# Mutating a minibinder against a Clostridium HK97 gp10 family phage protein

The target is an HK97 gp10 family phage protein from Clostridium.

Target sequence: MDDIDKALEDWKRRVDEKTKSIVSQFDKGIVKAAFFAEGKAKENAMNEIYNTPVPTTKSGKPKWKRTGLYKASIGSGINPDKEHSGILFNSVPYAKHLEFGTSRGIKGKYILTNAITKNVADIKNIIKQHIREVTK

Starting minibinder sequence: DMFYQEIPAGESPLIKALKKVYNEMTDEVLERFKNAKSPEELKKVEKEMDEEADKNLKEATKEYKKNDKNFEIDVKPKESKKDKQ

The structures here are computed rather than measured, so every effect on binding is a prediction.

## V29Y and M49F

The candidate carrying V29Y and M49F scores far below the starting design. In the starting binder, Val29 on the first helix rests against target Leu8 and Trp11, and the backbone of Met49 on the second helix hydrogen-bonds to that same tryptophan. With both mutations, the model finds no reliable placement for the binder. The added aromatic rings may crowd this region, though neither can be blamed alone.

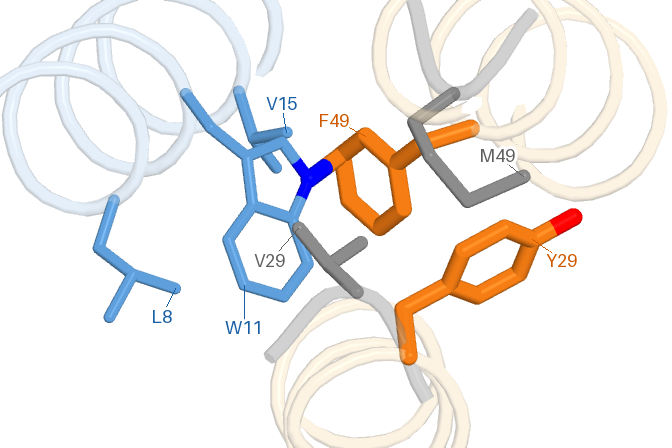
V29Y and M49F beside target Leu8, Trp11 and Val15, with old side chains in gray, new ones in orange and target residues in blue. Throughout, dashed lines are the polar contacts of just the one model drawn; the text goes by what most predictions agree on, which may be fewer bonds.

## Y4F and E11D

Predicted affinity holds level with Y4F and E11D. On the binder's strand, Phe4 lies against target Ile87 and Phe89 just as the tyrosine does, suggesting that the hydroxyl adds little. In the following loop, Asp11 only grazes target Lys82, like the glutamate it replaces. The starting sequence remains the working design.

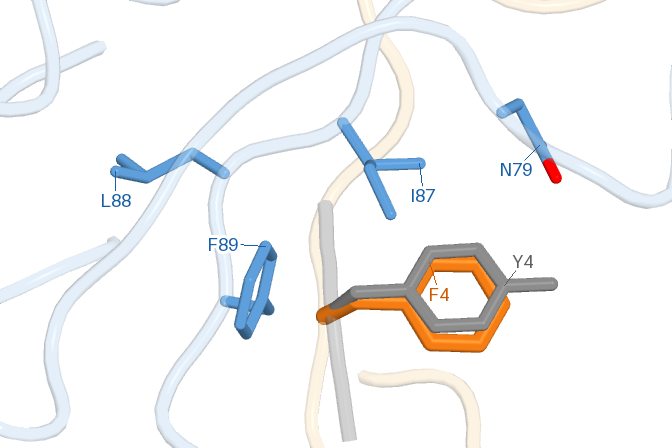
Y4F with target Asn79, Ile87, Leu88 and Phe89.

## Y4I and I15N

The calculation is indifferent to Y4I paired with I15N. Binder Ile4 keeps the contact with target Ile87 but loses Phe89. On the first helix, Asn15 still meets target Val23 but gives up His84. The design apparently tolerates these losses, and neither mutation is kept.

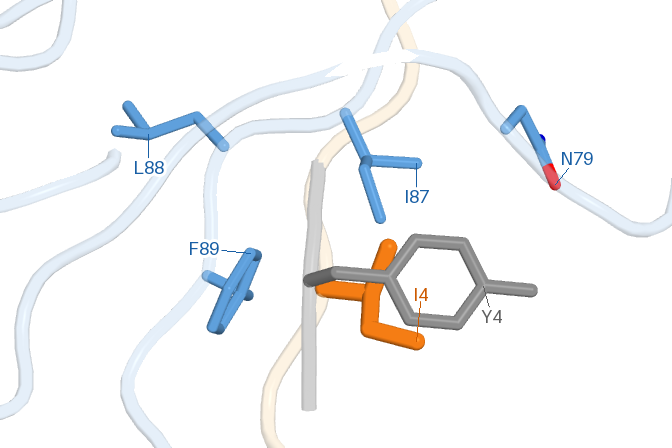
Y4I with target Asn79, Ile87, Leu88 and Phe89.

## T26E and F71Y

T26E with F71Y scores alongside the working design. Binder Thr26 hardly reaches the target, whereas the longer, acidic Glu26 forms a salt bridge with target Lys12. In the binder's long final loop, Tyr71 retains the phenylalanine's contacts with target Lys124 and Lys128 but loses Ile127. The exchange brings no net gain, and the pair is set aside.

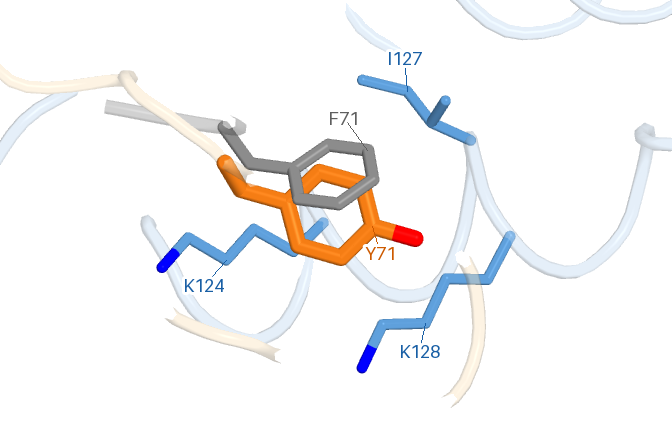
F71Y with target Lys124, Ile127 and Lys128.

## V29W

Predicted affinity falls with V29W. Binder Val29 fits against target Leu8 and Trp11, but the tryptophan makes no lasting contact with the target. Farther away, binder Thr61 loses target Ile131 and Thr135. A large ring seems unable to occupy the valine's place, which is consistent with the earlier candidate containing Tyr29. Valine stays.

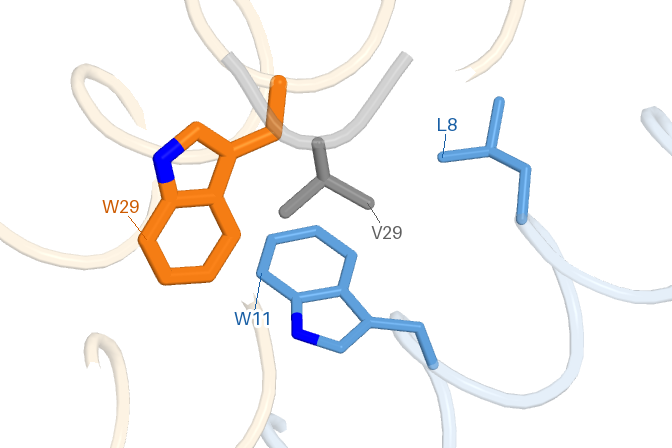
V29W with target Leu8 and Trp11.

## F3M and V75M

Combining F3M and V75M is expected to leave affinity about where it is. Phe3, on the binder's strand, touches target Ala95, Lys96, Glu99, Phe100 and Leu112. The flexible Met3 keeps all but Phe100, and its backbone hydrogen-bonds to that of target Asn90. In the binder's final loop, Met75 holds target Thr117 but loses Thr113. The working design is unchanged.

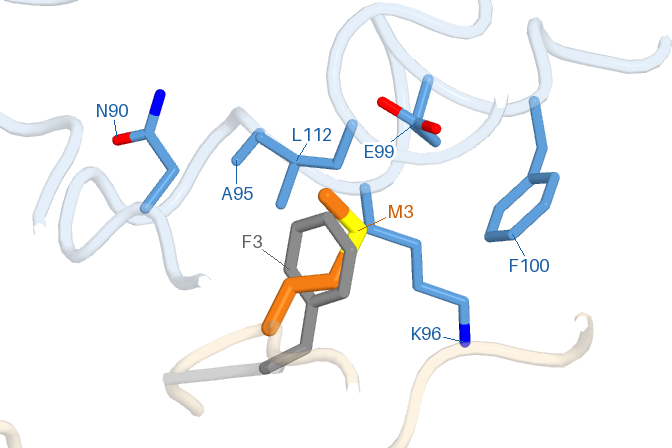
F3M with target Asn90, Ala95, Lys96, Glu99, Phe100 and Leu112.

## E46P

E46P is disfavored by the calculation and is dropped. Glu46, in the binder's second helix, lies against target Ala7, while the proline merely brushes target Arg14. Binder Phe33 also loses target Leu8 and Trp11, picking up Ile4 instead. Proline cannot donate the backbone hydrogen bond that a helix needs, so it may distort the helical pair that presents Phe33.

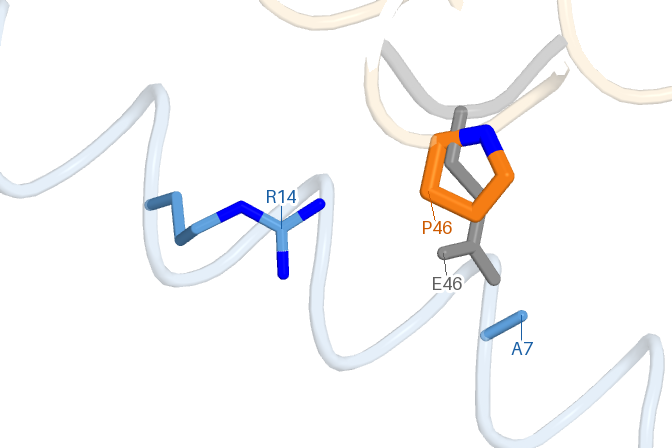
E46P with target Ala7 and Arg14.

## M2L and F3H

With M2L and F3H, predicted affinity barely moves. Binder Leu2 keeps target Phe89 and adds Ser91. His3 preserves most of the phenylalanine's contacts and forms the backbone hydrogen bond with target Asn90, but it loses Lys96, as does the salt bridge from binder Glu79. Position 3 appears to accept a more polar ring, though the pair is not adopted.

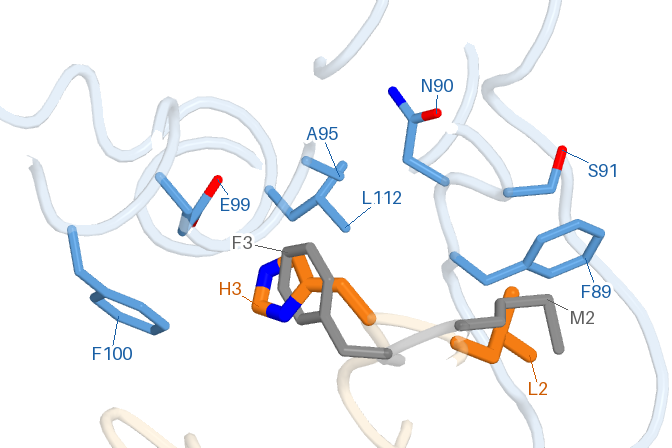
M2L and F3H with target Phe89, Asn90, Ser91, Ala95, Glu99, Phe100 and Leu112.

## Q5I

Q5I is expected to enhance affinity. Gln5, on the binder's strand, pairs through its backbone with target Leu88, hydrogen-bonds to Thr113 and touches Ile116. Isoleucine keeps the backbone pairing and the Ile116 contact, and trades the Thr113 bond for packing against Leu112. A nonpolar side chain probably suits these hydrophobic neighbors better than an amide, although contacts also shift along the binder's second helix. Q5I enters the working design.

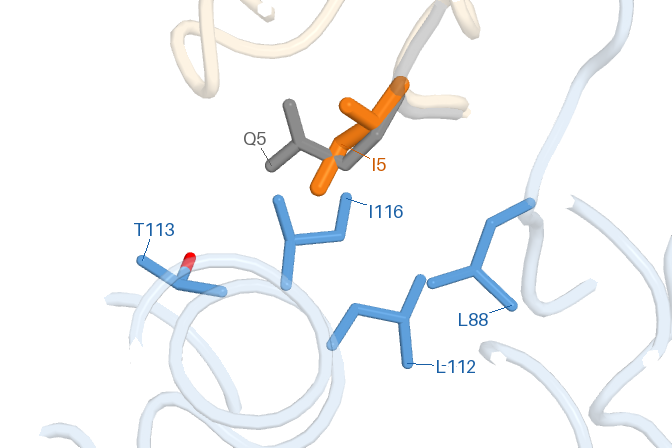
Q5I with target Leu88, Leu112, Thr113 and Ile116.

## L30M and E79V

Adding L30M and E79V neither raises nor lowers predicted affinity appreciably. Binder Met30 settles against target Leu8, which Leu30 only skims in the working design. Near the binder's C-terminus, the uncharged Val79 gives up the glutamate's salt bridge with target Lys96. These effects may cancel, or both may be small. Neither mutation is retained.

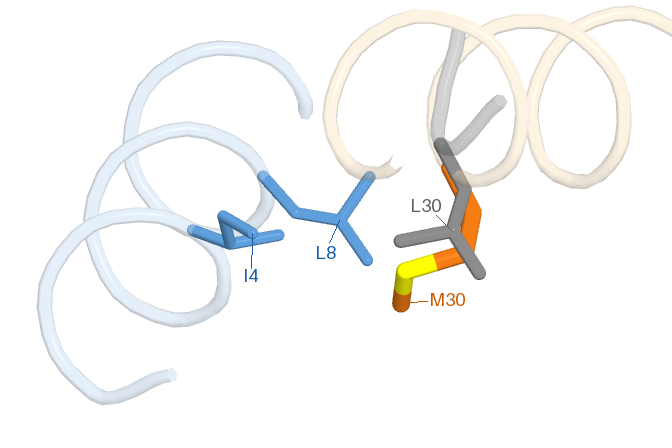
L30M with target Ile4 and Leu8.

## Y22K and F71T

Predicted affinity rises with Y22K and F71T. On the binder's first helix, Tyr22 leans against target Lys12 and Val15, whereas Lys22 forms a salt bridge with target Asp16. In the final loop, Phe71 covers target Lys124, Ile127, Lys128 and Ile131, but the small Thr71 has no persistent partner. Meanwhile, binder Tyr64 gains target Ile127, Ile15 gains target Phe26, and the Phe3 backbone bonds to target Asn90.

The new charge pair is a plausible source of the gain, and removing the ring at 71 may let neighboring residues settle. Neither mutation is tested alone, so the credit belongs to the pair, and both join Q5I in the working design.

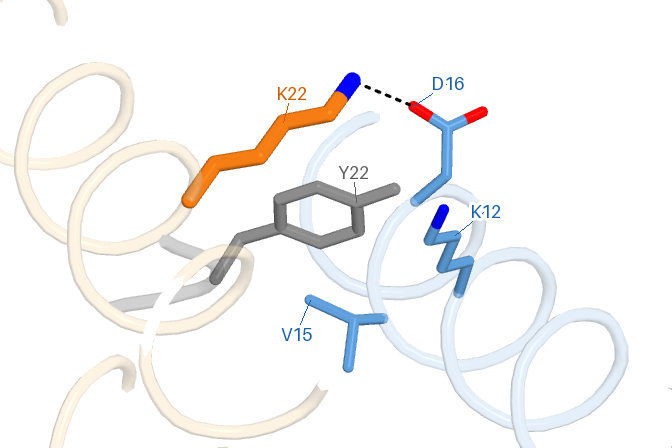
Y22K with target Lys12, Val15 and Asp16.

## P8N and Y64W

The P8N and Y64W candidate scores below the working design. Pro8, just past the binder's strand, sits against target Phe26 and Ile30; asparagine leaves this hydrophobic patch and only grazes Lys82 and His84. On the second helix, Trp64 keeps target Ile131 but swaps Ile127 for Phe26. Binder Ile15 loses Phe26, and binder Leu14 and Thr61 lose Ile131. Either the missing proline or the larger ring could unsettle this cluster, and both mutations are discarded.

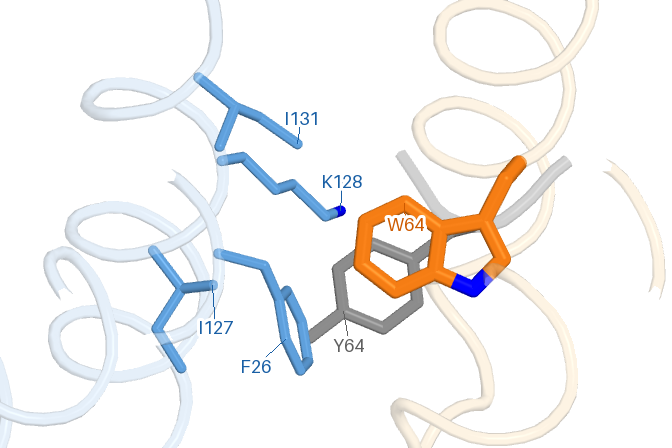
Y64W with target Phe26, Ile127, Lys128 and Ile131.

## T61V and K65I

T61V together with K65I, both on the binder's second helix, scores on a par with the working design. Val61 keeps the threonine's contacts with target Ile22 and Ile131 and adds Val134 and Thr135. Ile65 preserves the lysine's contacts with target Lys128 and Ile131 and adds Arg132. However, binder Leu14 loses target Ile131 and Tyr64 loses target Ile127, which may offset the extra packing. The pair is not kept.

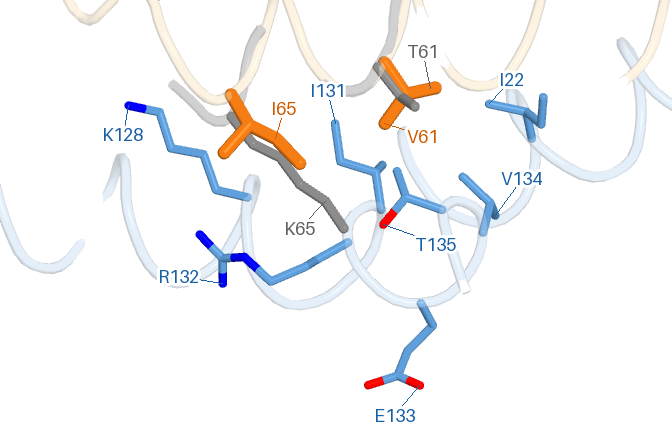
T61V and K65I with target Ile22, Lys128, Ile131, Arg132, Glu133, Val134 and Thr135.

## K65I

On its own, K65I is also neutral in the calculation. Binder Ile65 again reaches target Arg132 and keeps the backbone hydrogen bond to Lys128, while Tyr64 again loses target Ile127. Removing a positive charge beside basic target residues might be expected to help, but the charge seems to matter little here. Lysine stays.

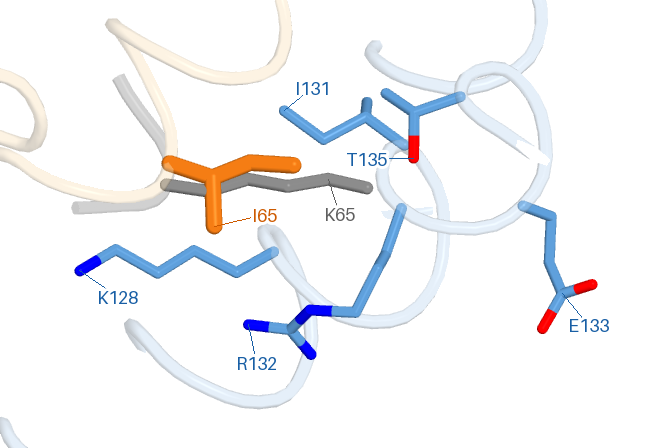
K65I with target Lys128, Ile131, Arg132, Glu133 and Thr135.

## N23E and T26E

N23E plus T26E, on the binder's first helix, leaves predicted affinity steady. Position 23 has no regular target partner as either asparagine or glutamate. Glu26 again makes a salt bridge with target Lys12, and again the candidate gains nothing overall, perhaps because water competes for these charges. The working design carries on without them.

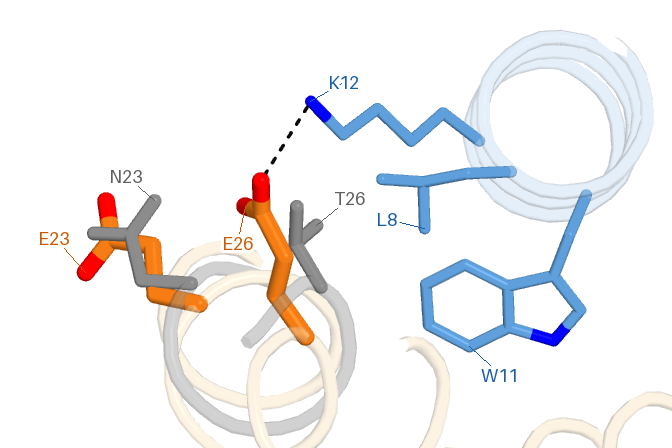
N23E and T26E with target Leu8, Trp11 and Lys12.

## E41D and T61V

The calculation shows no preference for or against E41D with T61V. Binder position 41 stays clear of the target with either acid. Val61 touches target Ile22 and Ile131, as the similarly shaped threonine does, and this time misses Val134 and Thr135. The threonine hydroxyl appears neither needed nor costly, and both mutations are left behind.

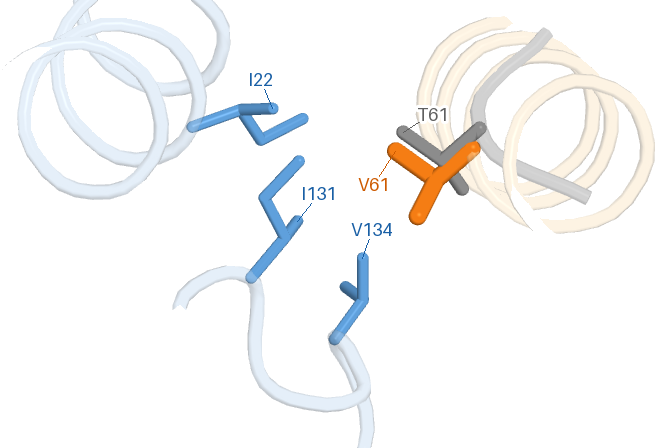
T61V with target Ile22, Ile131 and Val134.

## D83L

No clear change in affinity is expected from D83L. Asp83, in the binder's tail, has no stable contact, while leucine reaches target Pro80, Ile87 and Phe89. Binder Thr61 loses target Ile131 and Tyr64 loses target Ile127. Those losses, or the cost of fixing a loose tail in place, may balance the new hydrophobic contacts. Aspartate is retained.

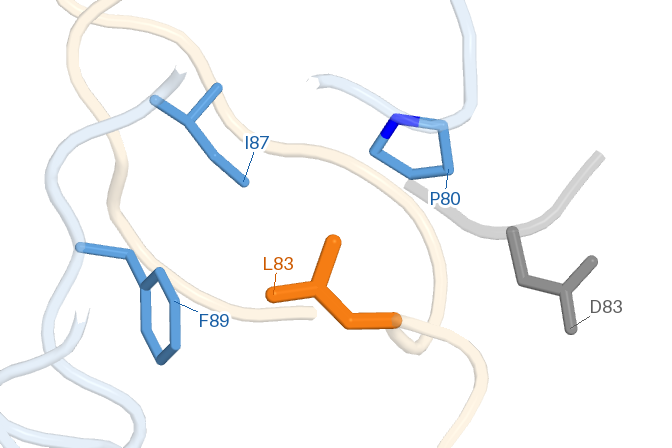
D83L with target Pro80, Ile87 and Phe89, the old binder overlaid on the new pose.

## I5L and L57M

I5L with L57M scores level with the working design and is not adopted. Binder Leu5 keeps the backbone pairing with target Leu88 and the contacts with Leu112 and Ile116, adding Thr113. On the second helix, Met57 keeps target Ile22 and extends to Lys18. The result suggests that position 5 benefits from nonpolar bulk without requiring isoleucine's exact shape.

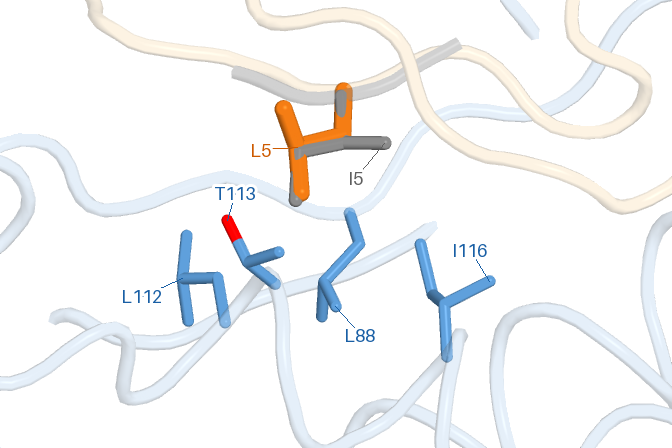
I5L with target Leu88, Leu112, Thr113 and Ile116.

## The final design

The best design carries Q5I, Y22K and F71T. It scores far above the starting design, and its interface is modeled with confidence.

Final sequence: DMFYIEIPAGESPLIKALKKVKNEMTDEVLERFKNAKSPEELKKVEKEMDEEADKNLKEATKEYKKNDKNTEIDVKPKESKKDKQ

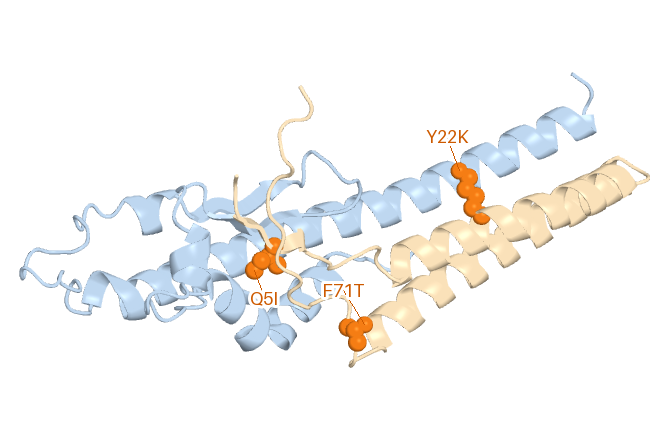
The whole final complex, with the target in pale blue, the binder in pale orange and the side chains changed by Q5I, Y22K and F71T as orange spheres.

## What the predictions favor against this target

The predictions favor a binder strand whose positions 3, 5 and 7 pair with the backbone of target Asn90, Leu88 and Gly86. Position 5 is best filled by an aliphatic side chain, isoleucine or apparently leucine, facing target Leu112 and Ile116. Positions 3 and 4 are more permissive, accepting both rings and nonpolar chains.

The binder's helices supply much of the remaining hydrophobic surface. Met25, a compact Val29, Phe33 and Met49 surround target Trp11. Leu14, Ile15, Thr61 and Tyr64, together with Pro8 in the loop, cover the region of target Ile22, Phe26, Ile30, Ile127 and Ile131. Binder Lys22, opposite target Asp16, is favored in combination with a small Thr71. The final model also pairs binder Glu6, Asp50, Asp54 and Asp68 with target Lys82, Arg14, Lys18 and Lys128, respectively, though these salt bridges are untested.

The calculations argue against a large aromatic at binder position 29, proline at helical position 46, and the combination of Asn8 and Trp64. Extra contacts alone, such as a salt bridge from position 26 or hydrophobic packing from positions 65 and 83, bring no clear predicted gain.